The target is a SnoaL-like domain-containing protein from Actinopolyspora.

Target sequence: MDELTKLVERLREGFAAADPEILAELWAGDEDGLVYLAGERARPLRTRDEIARYYRQALDPVGSVDTAEVTDQLVEAGEEWGRAFFRFRFAGRDEASGERFDVDVRISIFAQIRDDRWVLVHYHESSPGPL

Starting binder sequence: MNKLIFDKEAEDSKGNKLPVRVELDENGKYIAIITVDGKEKKAVAKDIDGALVVRFGDALVFMDENGELEPAYYNYSRYYEIAEQIAKAIHASR

In silico complex, binder last:
């Protein structure tokens, strides 16, 4: 299994566990010009600290996760960089009401090698818009 | 005794008016209730790392310390505008 496919699986696992620390650990350091664009936000996050804070803010209200699925995955990796595209379904219930959430997005990531590890430098997700 | 912050109907994305009640309890925690189809349901409303976060199902709203919302490009949640109103009411109460 290539390293970029493993990185996508770790991303899936972090969301499945609703664990901000697992997710934040996947990211490169601040000097690498990071981009995190969540599908609901108009502006990207640009630093590791901003991304980690976003994960804590977005995942704390999650009560349970029953679906965290990667489909339609395309992975291309060179010696020093790679990218992946996939669809991601993320569903469960919020902690307070038990009201269901069910998010279905398309994600593109770019990753680079740092200290012999593949780390994220770019994450862009989108939802299908209304017609 | 809880402090009443908001007690009004708010409109969902389909034009339905839903009762919304927000209170601050004696421990400083927000209690946000949205009544959907006659059933009271609790939203998440709390401060996390310098932002007020409101969540109800697919609706997720962030408001900074200055009362600025993180704008959504498109909003597909039935409840997004209601979550915004909860956040605005809490900010205005501070």

Everything said here about structure and binding comes from computational prediction, not from measurement.

With D58K and P71Y together, predicted binding suffers greatly. In the starting binder, loop residue D58 rests against the target's F101 and hydrogen-bonds to the backbone of its D102, while P71, in another loop, makes a backbone hydrogen bond with the target's A42. The variant cannot be placed reliably on the target. Either the charge reversal or the bulky ring could be responsible, and the starting design remains the current lead.

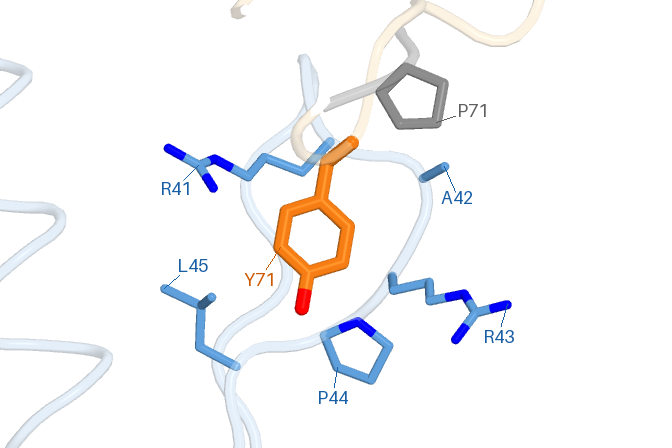
P71Y is shown near the target's R41, A42 and R43, with the old side chain gray, the new one orange and target residues blue. Each close-up shows one of several predicted models, with close polar atoms joined by dashes; the text counts only contacts that most of the models share.

A variant carrying D58T alone is predicted to underperform the current lead. Threonine removes a negative charge and adds a branch close to the backbone, which may suit the loop beside the target's F101 less well. The model settles on no clear binding mode, and D58 stays.

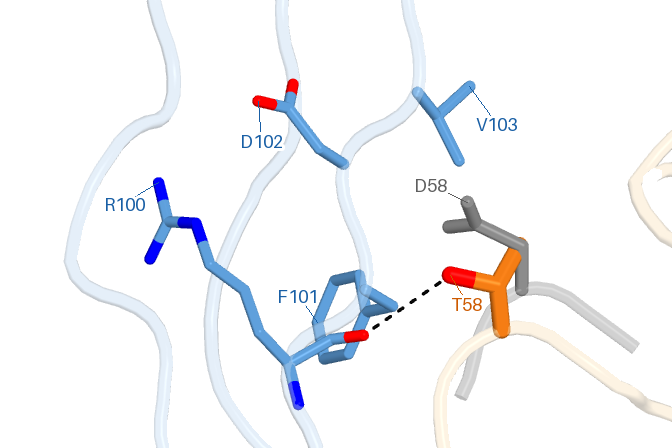
D58T is shown beside the target's F101 and D102.

Relative to the current lead, E70D with A72V weakens the modelled association. The binder's E70 forms salt bridges with the target's R41 and R43, and A72 only grazes the target's E40. Aspartate keeps the charge on a shorter arm, while valine adds bulk to the same loop. The variant's placement is too uncertain to show which matters, and neither is kept.

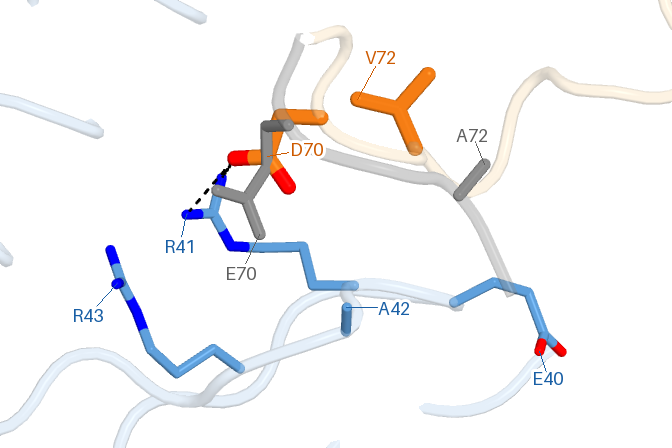
E70D and A72V are shown with target residues E40 to R43.

When E70D is paired with P71S, predicted binding improves. The binder's D70 keeps the salt bridge to the target's R41, gives up the one to R43, and hydrogen-bonds to the backbone of A42 and R43. S71 loses proline's backbone bond to the target's A42, but the binder's A72 gains one with the target's E40. Removing the rigid proline plausibly lets the loop settle where a short carboxylate can reach the target's main chain. E70D also appeared in the previous variant, so its value seems to depend on its neighbors. Both mutations enter the current lead.

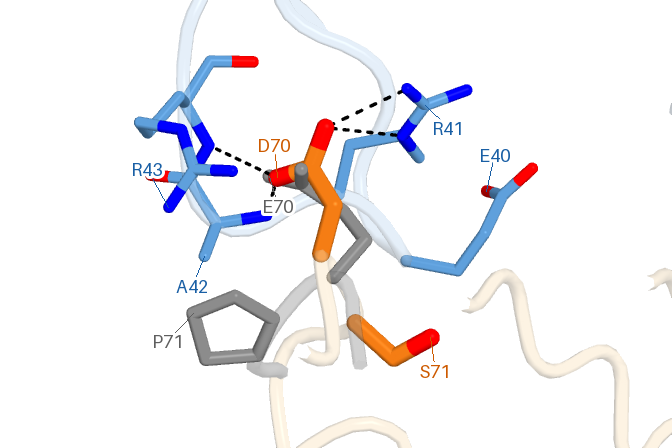
E70D and P71S are shown with target residues E40 to R43.

Carrying D58T, the updated binder is expected to bind less well than the current lead. Threonine stays against the target's F101 and hydrogen-bonds to the backbone of D102, a bond that aspartate lacks in this lead's model. The contacts therefore do not explain the decline, but the same result in both backgrounds argues for keeping D58.

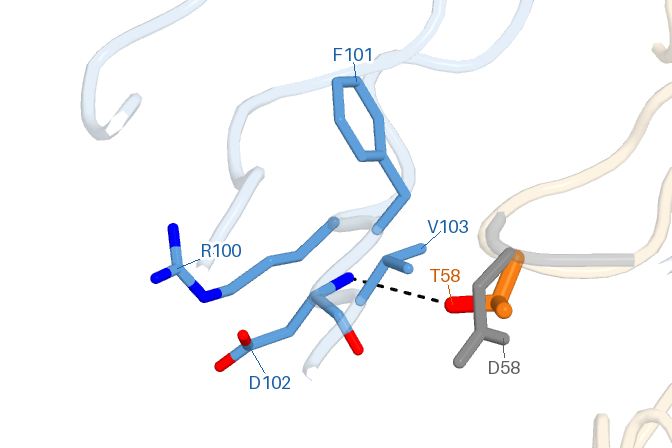
D58T is shown next to target residues R100 to V103.

Compared with the current lead, F56Y strengthens the predicted association. On the binder's sixth strand, phenylalanine lies against the target's S97 and E99. Tyrosine keeps the contact with E99 and adds a hydrogen bond to it. Nearby, the binder's K41 loses its salt bridge to that glutamate, while K46 gains one to the target's E95. A hydroxyl likely makes the ring a better neighbor for a carboxylate, and Y56 is carried forward.

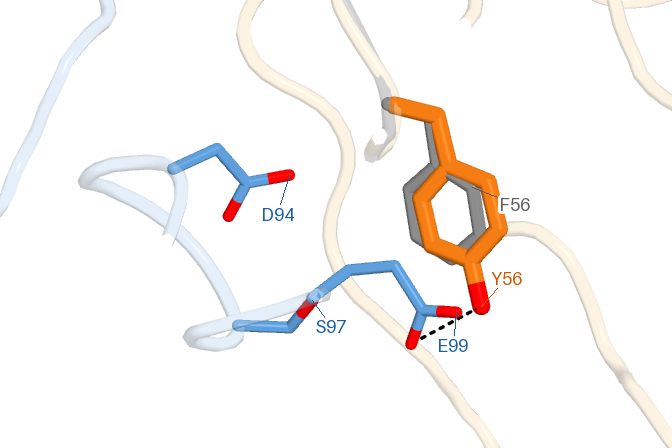
F56Y is shown with the target's D94, S97 and E99.

With L69I and Y80H, computed binding improves. The binder's L69, in a loop, only brushes the target's R43, and Y80, in the helix, only brushes its E40. Neither replacement touches the target consistently, so direct contacts offer no explanation, and the gain cannot be assigned to either one. Both join the current lead.

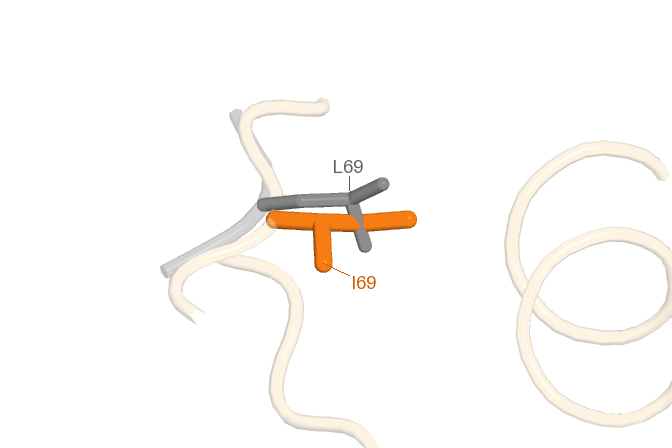
L69I is shown, with no target residue close enough to be drawn.

The binder carrying K46L and A51M is predicted to fall far short of the current lead. K46, on the fifth strand, forms salt bridges with the target's D60 and E95, which leucine cannot do. A51, on the sixth, sits against the target's Q57, where methionine may be too large. No dependable complex emerges to separate these possibilities, and both are dropped.

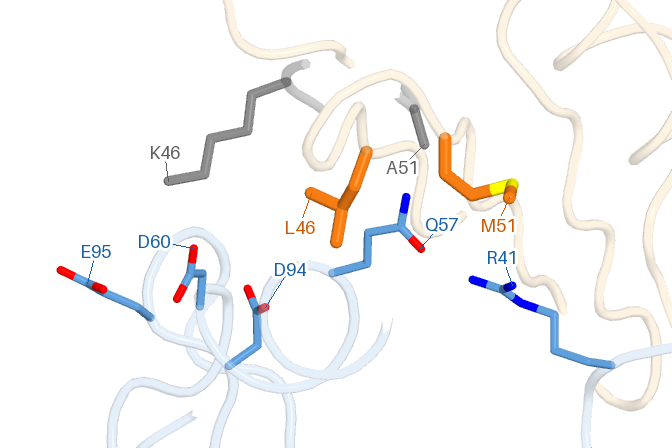
K46L and A51M are shown with the target's Q57, D60 and E95.

Relative to the current lead, L60I with D70E greatly weakens the modelled association. The binder's L60, on the seventh strand, makes only glancing contact with the target's E40 and A58, whereas D70 is closely bonded to target residues R41 to R43. The longer glutamate may overshoot those backbone partners, although isoleucine could also disturb its strand. The variant finds no convincing position and is set aside.

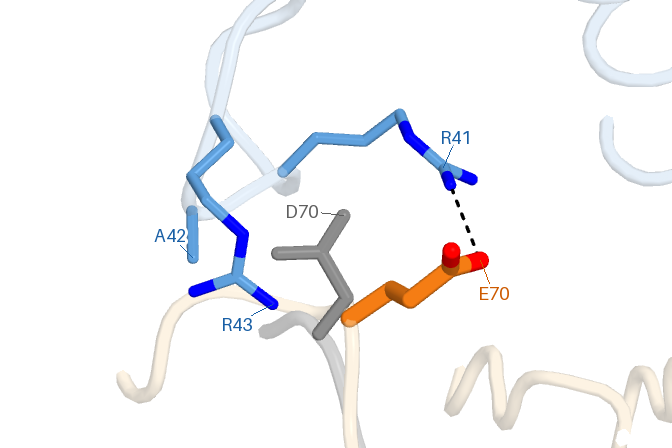
D70E is shown with the target's R41, A42 and R43.

With R55D and Y74W, predicted binding suffers heavily. R55, on the binder's sixth strand, stretches across the target's P61, D94 and F101, while loop residue Y74 scarcely reaches the target's G39 and S127. Aspartate shortens position 55 and would bring a negative charge near the target's D94. That is a plausible cause, but the complex is unresolved and tryptophan may contribute. Neither is retained.

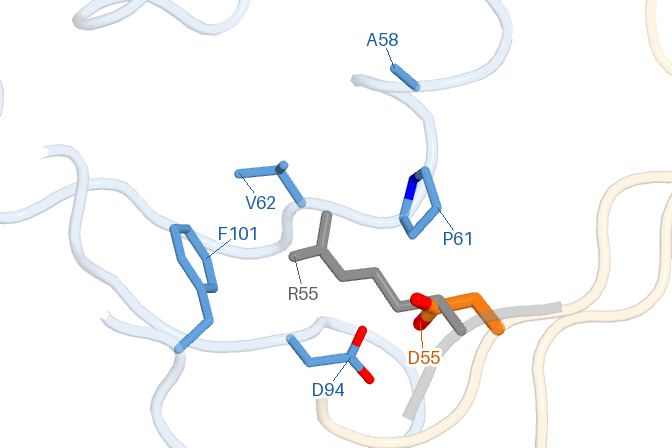
R55D is shown with the target's P61, D94 and F101.

A variant with V53Q and R55W is expected to underperform the current lead by a wide margin. The binder's V53 offers a compact nonpolar surface to the target's Q57, and glutamine is longer and polar. Tryptophan at 55 is large, but lacks arginine's flexibility and charge. Either may fit poorly; the binding mode is again uncertain, and the lead stands.

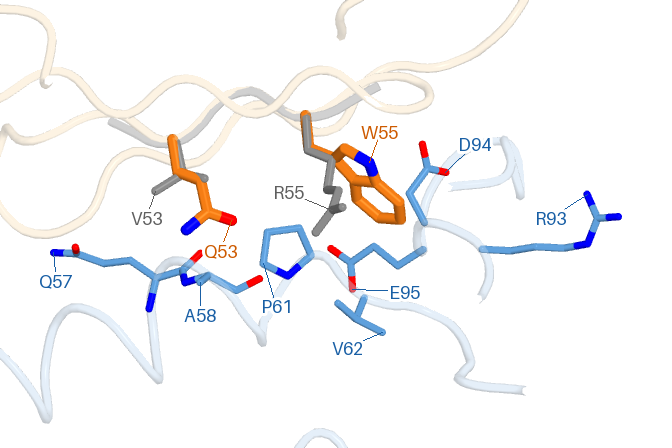
V53Q and R55W, laid onto the earlier design's pose, are shown with the target's Q57, P61 and D94.

Against the current lead, F62H with Y74K sharply weakens the computed association. F62, on the binder's seventh strand, nestles among the target's E40, R41, Y54, Q57 and A58. Histidine gains a hydrogen bond to Q57 but loses touch with E40 and A58, and lysine at 74 makes no lasting contact. The binder's K46 also loses its salt bridge to the target's E95. The site probably prefers the larger, less polar ring, though F62H is not tested alone. Both mutations are discarded.

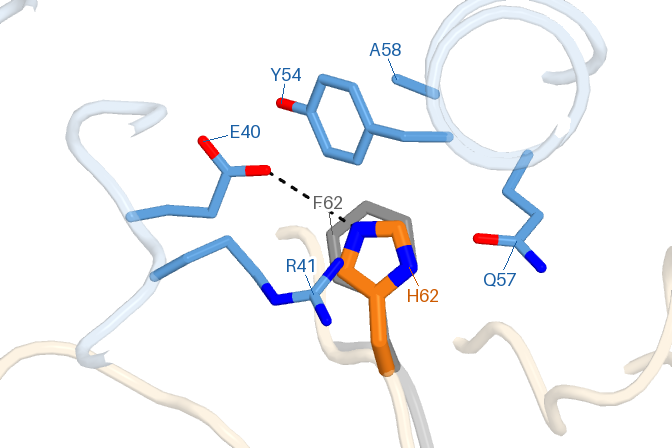
F62H is shown with the target's E40, R41, Y54, Q57 and A58.

With I48Y and Y56K, predicted binding suffers greatly. I48, on the binder's fifth strand, lies against the target's R56, Q57 and D60, with a backbone hydrogen bond to Q57. Tyrosine loses that bond, though it reaches the target's R53 and hydrogen-bonds to D60. Lysine at 56 fails to engage the target's E99 despite their opposite charges. The whole binder shifts, losing contacts with the target's P61, A96 and S97, which suggests that the new contacts come at the cost of the overall fit. The lead is unchanged.

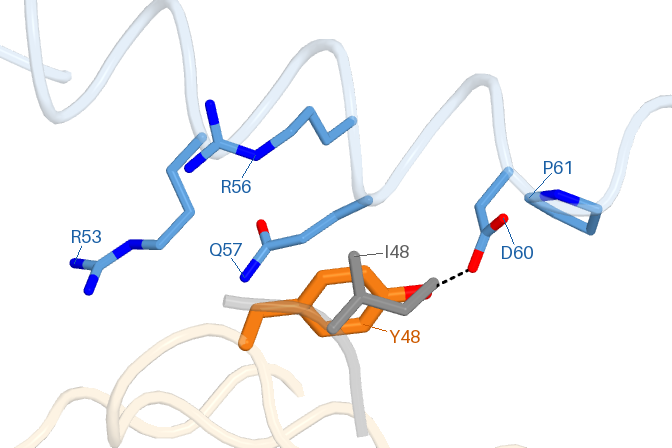
I48Y is shown with the target's R53, R56, Q57 and D60.

The binder carrying K42L and R55V is predicted to bind far less well than the current lead. On the fourth strand, leucine keeps K42's contact with the target's A96 but loses its backbone hydrogen bonding to S97. Valine at 55 still touches the target's P61 but no longer reaches D94 or F101. The binder's I48 and D49 also lose their backbone bonds to the target's Q57. Every replacement of R55 has fared badly, though always alongside another mutation. K42 and R55 stay.

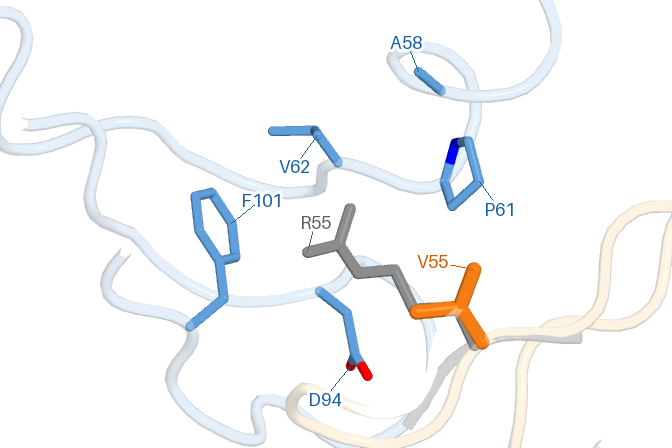
R55V is shown with the target's P61, D94 and F101.

Relative to the current lead, Y56H greatly weakens the modelled association. Histidine still lies against the target's E99, but the hydrogen bond is gone, probably because the shorter side chain cannot put a donor where tyrosine puts its hydroxyl. A polar ring alone appears insufficient, and Y56 is kept.

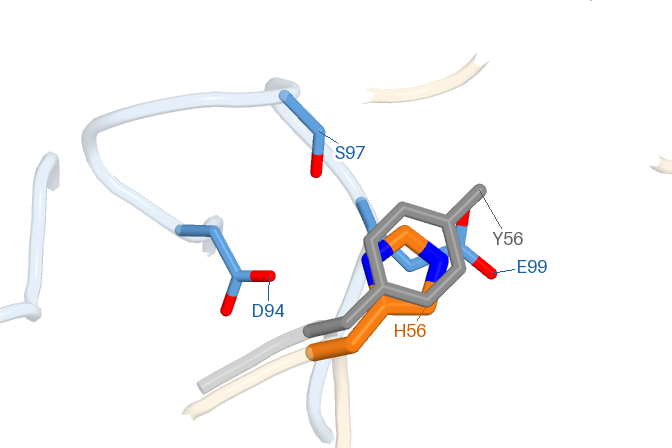
Y56H is shown with the target's D94, S97 and E99.

With A51V and Y56F, predicted binding suffers severely. Valine keeps alanine's contact with the target's Q57. Phenylalanine remains against the target's E99 without hydrogen-bonding to it, and the binder's K46 loses its salt bridge to the target's E95. This reverses what F56Y gained and again points to the hydroxyl, although extra bulk at 51 may add to the loss. Neither mutation is adopted.

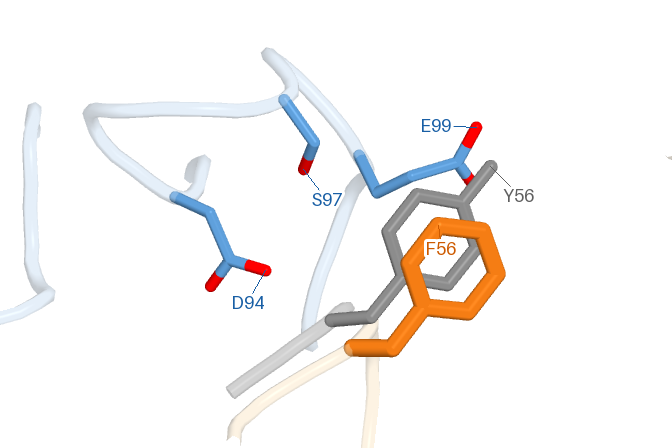
Y56F is shown with the target's D94, S97 and E99.

The best design overall carries F56Y, L69I, E70D, P71S and Y80H. It is predicted to bind far better than the starting design, and its interface is modelled with confidence.

Final binder sequence: MNKLIFDKEAEDSKGNKLPVRVELDENGKYIAIITVDGKEKKAVAKDIDGALVVRYGDALVFMDENGEIDSAYYNYSRYHEIAEQIAKAIHASR

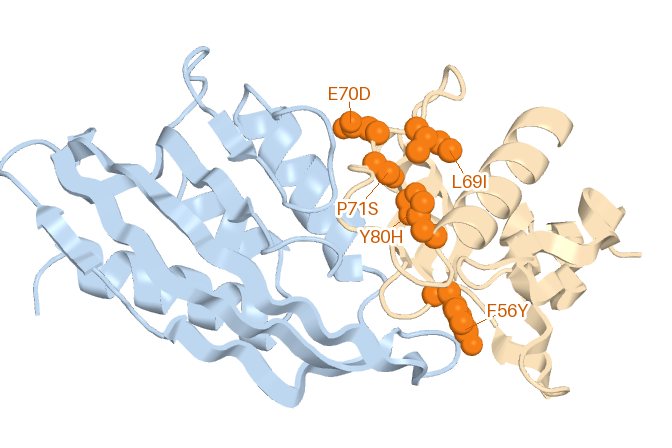
The final complex is shown with the target pale blue, the binder pale orange and the side chains that differ from the start as orange spheres.

The predictions favor a binder whose side chains match the target in reach as well as charge. The clearest preferences, each tested alone, are tyrosine at binder position 56, hydrogen-bonding to the target's E99, and aspartate over threonine at 58, beside the target's F101. Along target residues E40 to R43, they favor a short aspartate at 70 together with serine at 71, in a loop where A72 bonds to the target's backbone. I69 and H80 help as a pair, for reasons the contacts do not reveal.

The remaining preferences are less certain because they come from paired mutations. They point to lysine at binder position 46 for the target's D60 and E95, arginine at 55 across its P61, D94 and F101, and phenylalanine at 62 against its Y54 and A58. Compact nonpolar residues at 48, 51 and 53 suit the target's Q57, and K42 holds the backbone pairing with its S97. The binder's D49 forms a salt bridge with the target's R56, but is never varied. The predictions discourage removing the positive charges at 46 and 55, adding bulk around the target's Q57, lengthening the acid at 70, and giving up the tyrosine hydroxyl at 56.